Mutations in a minibinder against a cyclophilin-like domain

The starting design is a 64-residue, four-helix minibinder that sits mostly on the loops of its target, a cyclophilin-like domain-containing protein from Enterobacterales. All structures and binding effects are computed, not measured.

Target sequence: MRTAIRTLFLLMLVFVANVNAGEKTVKIQFNYHGKTVIGSLEDNPASREFLAMLPLTVKMEDYGAVEKVAWLPDKLNKANTLPAIKPATGDIAYYIPWGNLAIFRQDFRHSPGLIKLGRIDEGLAALQQSGSAEVRITRVENQ

Starting design: MYTDEEIVEKFYILADIYQERKKKGKKINKEFFEELAENHPEVYQAIQQTIEEYGGATLEDFAR

Predicted complex (target, then binder):
């Protein structure tokens, strides 16, 4: 067997791994009651539209015990159609009919019309507090 | 009976109806759903199917 073939194969594997490792996750920050909550956005069309709206200041409210919700100033685009999801605790989603951001504090039932944007990484416990508050949402600039 | 994809298509129609209503300063209430059932029966059906799939839910729970 030729040594050159083995070397080329190993270089291809390293190249593929480096390409995959170069993909970036966009982090966002919520300032809620003076507490910092960090989330990560998935790379999808809806998340990119949401990111383009930042920075935002919005009122965040309870929707029962399951969700914190905030109404966005504009709806996300129809081209972002995704199948229904079953929300999990910590999910950041967008609800198509009413145009609200939803952050899940508990798992929830299979729900058509929810588009997953990402997840909370840190500080979810701050969102367990009842009540309405203004929230500033910004992109984390550290890349 | 609608597939999940068809429900989402109806929900985009609902989003347009909602945004138009919001511009007029109107709220999402029981009368809104009655008007929806009469004027947009396919959208209303998608909402009802979603409620039925989740058992024990009501129209008010869906309205958020």
């Amino acid at each position: 067997m030729r040594t050159a073939i083995r070397t080329l194969f190993l270089l291809m594997l390293v190249f593929v791994a480096n390409v995959n490792a170069g993909e970036k996750t966009v982090k966002i920050q919520f300032n809620y009651h003076g507490k910092t909550v960090i989330g990560s956005l998935e790379d999808n069309p809806a998340s990119r539209e949401f990111l383009a709206m930042l920075p935002l200041t919005v009122k965040m409210e309870d929707y029962g015990a399951v969700e914190k919700v905030a109404w966005l100033p504009d709806k996300l685009n129809k081209a972002n159609t995704l199948p229904a999801i079953k929300p999990a605790t910590g999910d950041i989603a967008y609800y198509i009919p009413w145009g609200n951001l939803a952050i899940f504090r508990q798992d929830f039932r299979h729900s058509p019309g929810l588009i997953k944007l990402g997840r909370i990484d840190e500080g979810l416990a701050a969102l367990q507090q009842s009540g309405s508050a203004e929230v500033r949402i910004t992109r984390v600039e550290n890349q | 009976m609608y597939t999940d994809e068809e429900i989402v298509e109806k929900f985009y129609i609902l989003a347009d109806i909602y945004q138009e209503r919001k511009k007029k300063g109107k709220k999402i209430n029981k009368e809104f759903f009655e008007e929806l059932a009469e004027n947009h029966p396919e959208v209303y059906q998608a909402i009802q199917q979603t409620i039925e799939e989740y058992g024990g839910a009501t129209l008010e729970d869906f309205a958020r």

Helix 1 supplies most of the interface. Binder F11 lies against target P97, P112 and G113, binder Y12 against target N77, K78 and I96, and binder D16 forms a salt bridge with target K75. Binder L14, Y18, I28 and F32 gather around target W98. From helix 3, Y54 meets target R109, H110 and P112, while the binder's last residue, R64, pairs with target E67. Each trial mutates the template, meaning the best design so far, and is compared with it.

Trial 1. The Y12K mutation is predicted to severely compromise affinity for the target. The tyrosine rests against target N77, K78 and I96, whereas the lysine variant cannot be placed reliably. A flexible, charged chain is probably a poor substitute for the broad ring, particularly beside target K78. The starting design remains the template.

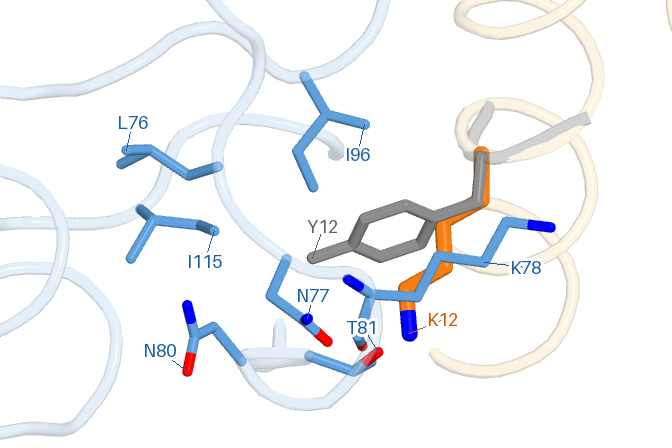
Y12K laid onto the earlier pose, with the old side chain gray, the new one orange, and target residues including N77, K78 and I96 blue. The close-ups each come from a single predicted structure, whose polar contacts are dashed; the description keeps to bonds found in a majority of the models.

Trial 2. Adding V8L+Y12Q+Y18K to the binder is expected to make binding weaker. In the template, V8 only grazes target T81, L82, I96 and G113, Y12 occupies the patch by target N77, and Y18 leans on target W98. The variant's position is uncertain. Losing both rings is a plausible cause, but the mutations cannot be separated, and none is kept.

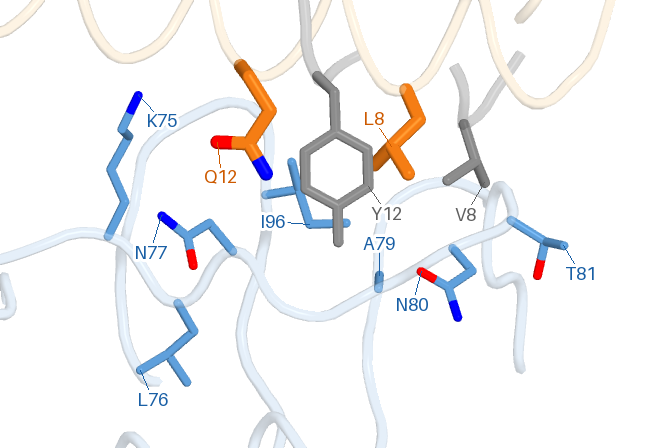
Y12Q and V8L near target K75, N77, T81 and I96.

Trial 3. The F11N+F32I variant is predicted to bind worse than the template. The binder shifts: N11 stays on target P97 and hydrogen-bonds to Y95 and W98, but gives up the phenylalanine's contacts with P112 and G113. Binder I32 leaves target W98, and binder D16 loses its salt bridge. The new polar contacts apparently do not repay these losses, and the template stands.

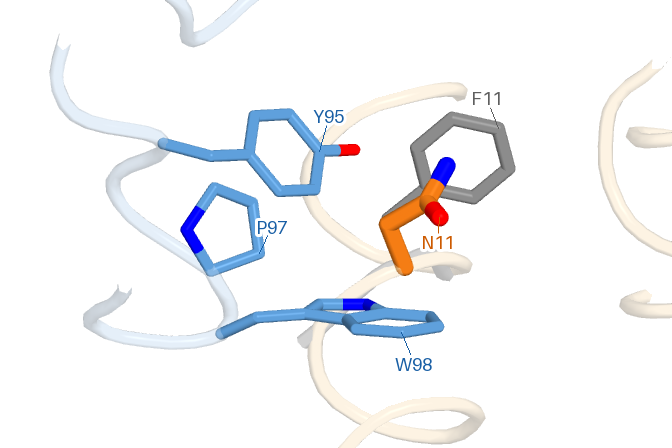
F11N with target Y95, P97 and W98, the old binder laid onto the new pose.

Trial 4. The D16G+F62M mutations sharply reduce predicted affinity and are discarded. Binder D16 pairs with target K75, while binder F62 just brushes target Y95 and W98. No dependable arrangement emerges for the variant. Glycine removes the charge and tends to loosen a helix, which makes D16G the likelier cause, although it is not tested alone.

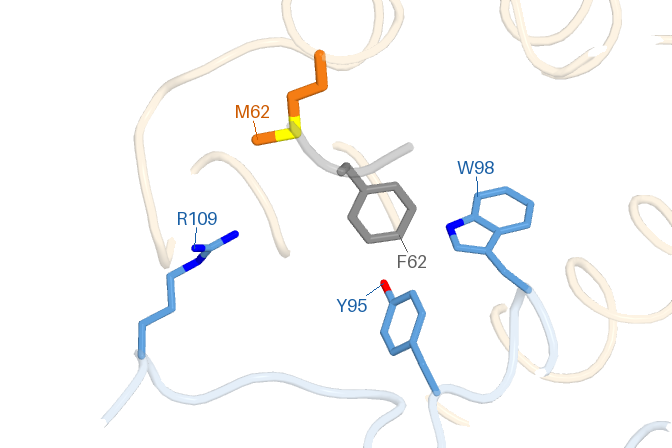
F62M laid onto the earlier pose, beside target Y95, W98 and R109.

Trial 5. Adding F11L+Y12Q+L14Q is expected to weaken binding. In a shifted pose, binder L11 keeps target P97 but not P112 or G113, binder Q12 moves to target P97, and binder Q14 retains only target W98. A salt bridge forms between binder K22 and target E61 as the one to target K75 breaks. Smaller side chains may fail to hold helix 1 in place. The template is unchanged.

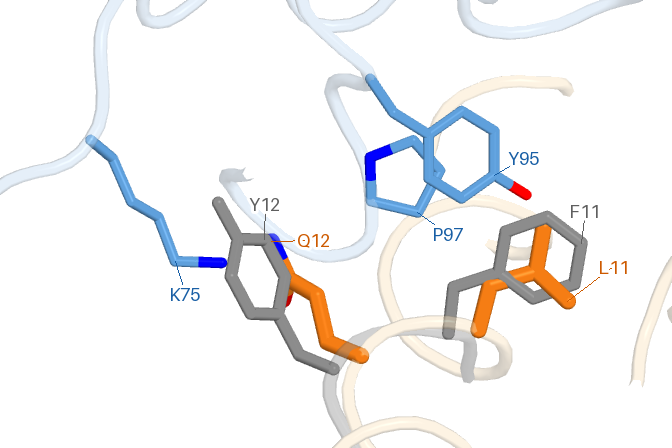
Y12Q and F11L with target K75, Y95 and P97, the old binder laid onto the new pose.

Trial 6. Against the template, the V8H variant's computed binding is far worse, and it is dropped. The valine sits just within reach of target T81, L82, I96 and G113; with histidine, the binder has no clear placement. A larger, polar ring may fit badly in this partly hydrophobic space. Even a lightly contacting position can be sensitive.

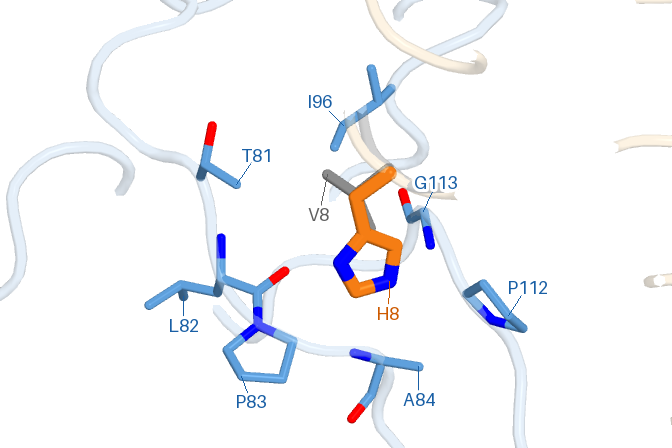
V8H laid onto the earlier pose, among target T81, L82, I96 and G113.

Trial 7. The D16P+K22L+D61E mutations greatly compromise modelled affinity and are not kept. In the template, D16 pairs with target K75, K22 has no lasting contact, and the D61 backbone hydrogen-bonds to target Y63. The variant's contacts are unresolved. Proline is the main suspect, since it removes the charge and cannot donate the backbone hydrogen bond that a helix needs.

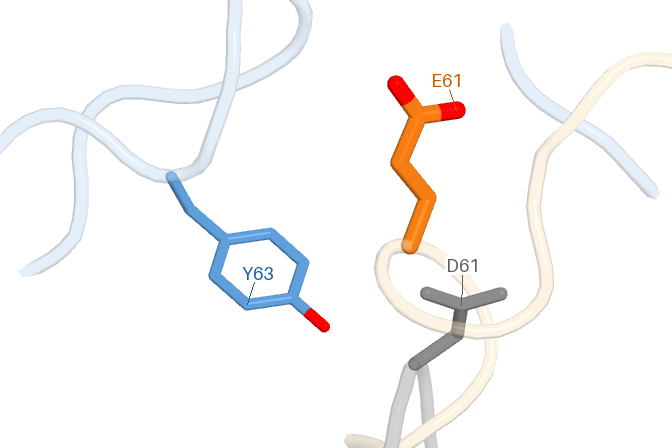
D61E beside target Y63.

Trial 8. Adding Y54A+R64L is predicted to make binding much weaker. Binder Y54 lies along target R109, H110 and P112 and hydrogen-bonds to the H110 backbone. Binder R64 touches target Y63, Y95 and W98 as well as pairing with E67. The variant cannot be positioned with confidence, and either the missing ring or the missing charge could be responsible. The template stays.

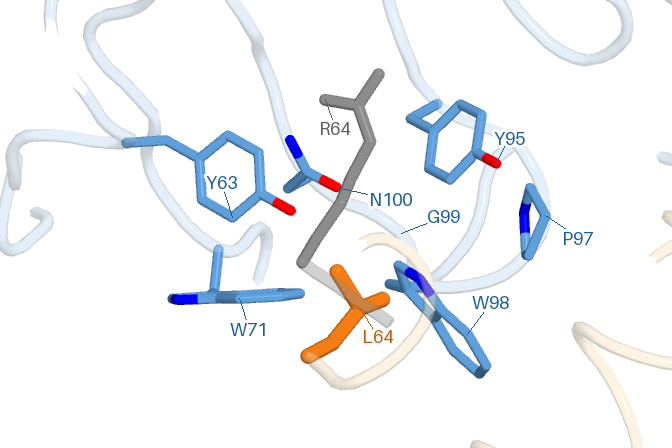
R64L laid onto the earlier pose, near target Y63, Y95 and W98.

Trial 9. The I7E+V8S variant is predicted to bind far worse than the template and is set aside. Binder I7 rests on target P112, with binder V8 close to target L82 and I96. No reliable pose is found once both are polar, which suggests that this turn of helix 1 needs a hydrophobic face.

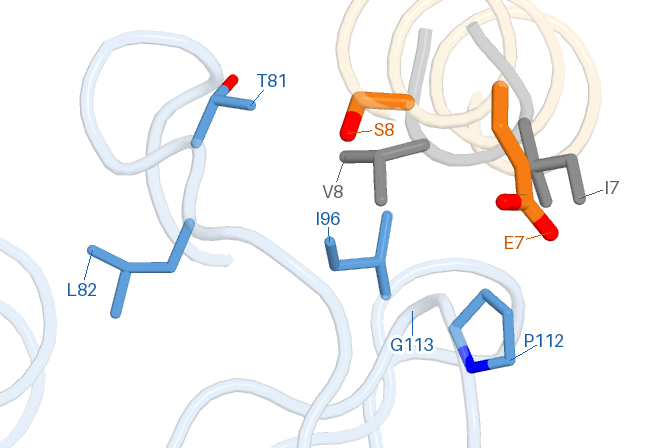
V8S and I7E laid onto the earlier pose, near target L82, I96 and P112.

Trial 10. The A15P+F62L+A63V mutations cause a large loss of predicted affinity, so the template holds. Binder A15 fits against target I96 and P97, while target W98 has a glancing contact with binder F62 and a hydrogen bond to the backbone of binder A63. The variant's placement is unclear. Proline may distort helix 1 at the interface, though the other mutations could contribute.

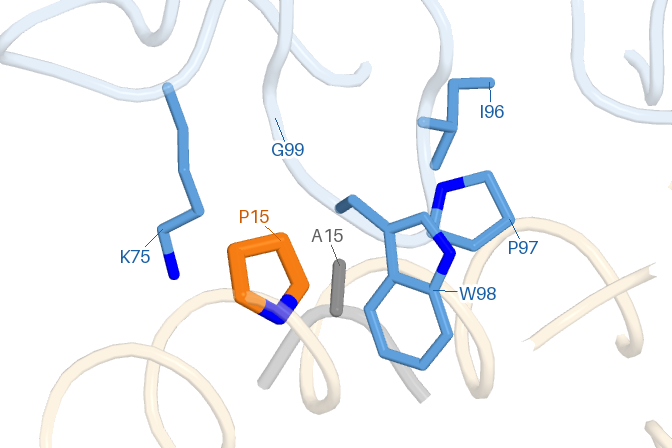
A15P beside target I96, P97 and W98.

Trial 11. Adding F11W to the binder is expected to make binding tighter. Tryptophan keeps the phenylalanine's contacts with target P97, P112 and G113 and extends to L82, P83 and I96. Binder Y12 and A15 also gain hydrogen bonds to the backbones of target L76 and P97, respectively. The larger ring seems to fill a hydrophobic hollow between the loops more completely. This variant becomes the template.

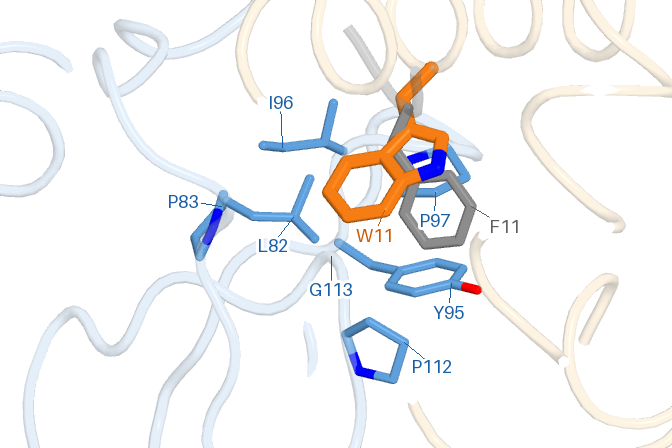
F11W among target L82, P83, I96, P97 and P112.

Trial 12. The T58W variant's predicted binding is worse than the template's, and it is not adopted. Neither side chain contacts the target steadily, so local contacts do not explain the result. Elsewhere, binder D4, V8 and W11 lose target L82, while binder A15 and Y18 gain contact with target P97. The cost may come indirectly from how helix 1 sits.

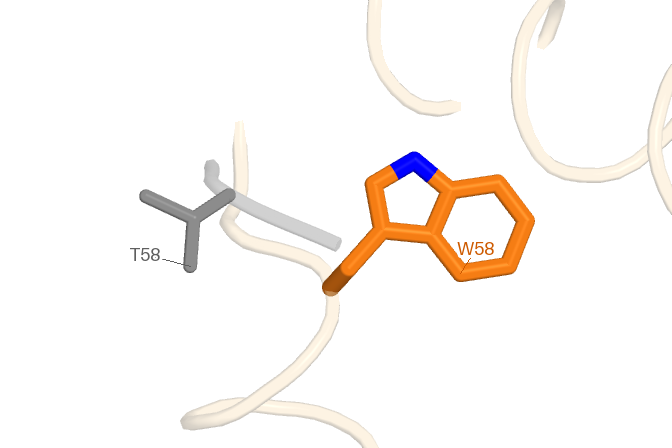
T58W, the old binder laid onto the new pose, with no target residue close enough to draw.

Trial 13. The Q48E+A57Q mutations boost predicted affinity for the target, and both enter the template. Binder position 48 has no steady contact before or after. Binder Q57 hydrogen-bonds to the backbone of target H110, where alanine has no lasting partner, and binder R64 gains target F108. The longer, polar glutamine offers a plausible explanation, but its effect is not isolated.

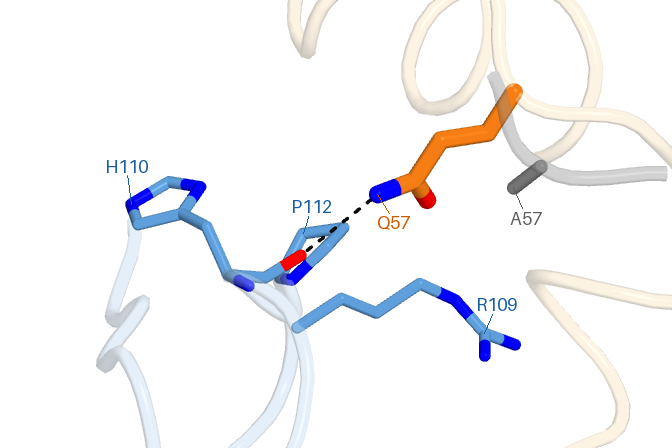
A57Q near target R109, H110 and P112.

Trial 14. Adding E9R is expected to make binding much weaker. Neither residue engages the target steadily, so no direct contact accounts for the loss. Nearby, binder V8 and W11 leave target L82 and binder Y12 loses its hydrogen bond to target L76, although binder I7 and V8 find other partners. The charge reversal may unsettle helix 1. The template keeps E9.

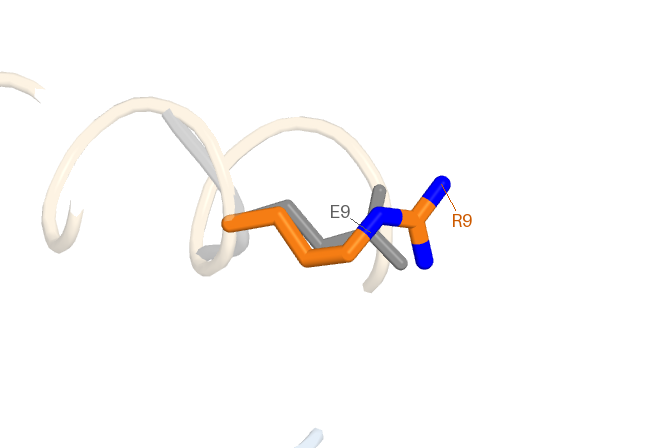
E9R, the old binder laid onto the new pose, with no target residue within drawing distance.

Trial 15. Compared with the template, the Y18A variant is computed to bind worse. The tyrosine spans target W71 and W98, but alanine reaches only W98. Binder Q19 also loses its hydrogen bond to that residue's backbone. Binder F33 and F62 gain contact with target W98, apparently without making up for the ring. Y18 is retained.

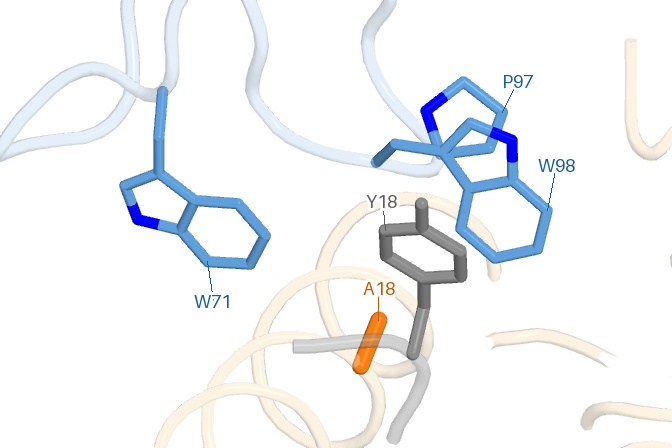
Y18A beside target W71, P97 and W98.

Trial 16. The A15S+G56D+T58W mutations raise modelled affinity, and all are carried forward. Binder S15 touches target P97 and W98, without the alanine's backbone hydrogen bond, and binder position 56 remains out of steady contact. Unlike the threonine, binder W58 lies on target P97 and P112 and hydrogen-bonds to the P112 backbone. Its helix 4 neighbours Q57, D61 and F62 gain contacts, while binder L14 loses target P97 and W98. Since T58W alone fares worse in trial 12, its fit probably depends on the accompanying mutations or those from trial 13.

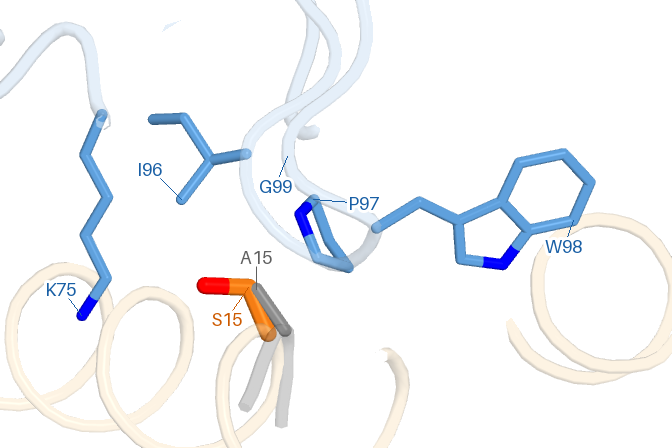
A15S near target I96, P97 and W98.

Trial 17. Adding E53K is predicted to tighten binding, and the template takes it on. The glutamate has no stable target contact, whereas the lysine rests against target L82. No salt bridge appears, so the benefit may come from lysine's hydrocarbon stem covering the leucine, though the change in overall charge could also matter.

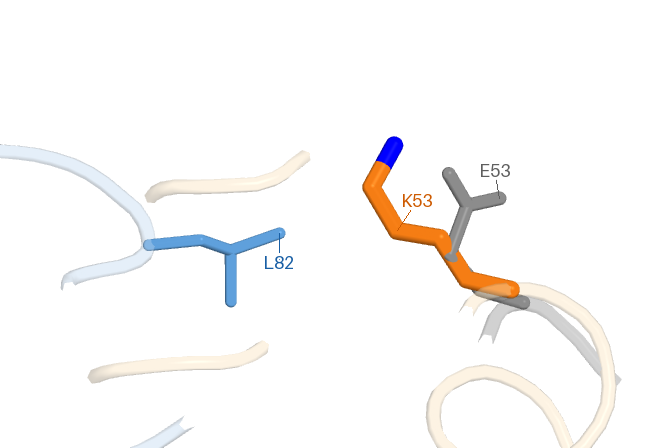
E53K beside target L82.

Trial 18. The R64I variant's predicted binding is far worse than the template's. The arginine pairs with target E67, lies against Y63 and F108, and hydrogen-bonds to Y63 through its backbone. Isoleucine merely skims target Y63, and binder Y12, S15 and Q19 lose contacts too. A short, uncharged side chain seems unable to anchor the binder's end, consistent with trial 8. R64 stays.

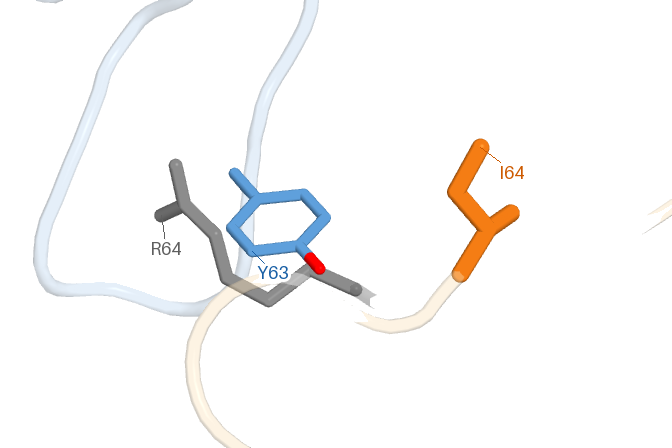
R64I with target Y63, the old binder laid onto the new pose.

The best design overall is that of trial 17, which carries F11W+A15S+Q48E+E53K+G56D+A57Q+T58W. It is predicted to bind far better than the starting design, with a confidently modelled interface.

Final design: MYTDEEIVEKWYILSDIYQERKKKGKKINKEFFEELAENHPEVYQAIEQTIEKYGDQWLEDFAR

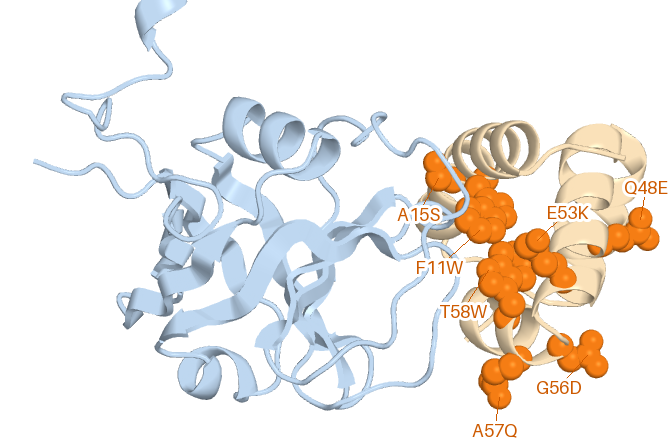
The whole final complex, with the target pale blue, the binder pale orange, and side chains that differ from the start as orange spheres.

For this target, the predictions favor a binder with large aromatic side chains along helix 1. Tryptophan at position 11 sits among target L82, I96, P97 and P112, tyrosine at 12 follows the target loop around L76 and N77, and tyrosine at 18 covers target W98. They also favor a small hydrophobic residue at binder position 8 and complementary charges: arginine at 64 for target E67 and, on less direct evidence, aspartate at 16 for target K75.

The later helices extend the favored interface. Binder K53 and Y54 cover target L82, and binder W58 reaches target P97 and P112, though it is favored only in combination with other mutations.

The predictions argue against shrinking the aromatic residues, placing polar side chains at binder positions 7 and 8, replacing binder E9 with arginine, or swapping binder R64 for an aliphatic residue. Proline or glycine in the middle of helix 1 also looks best avoided, although each appears only alongside other mutations.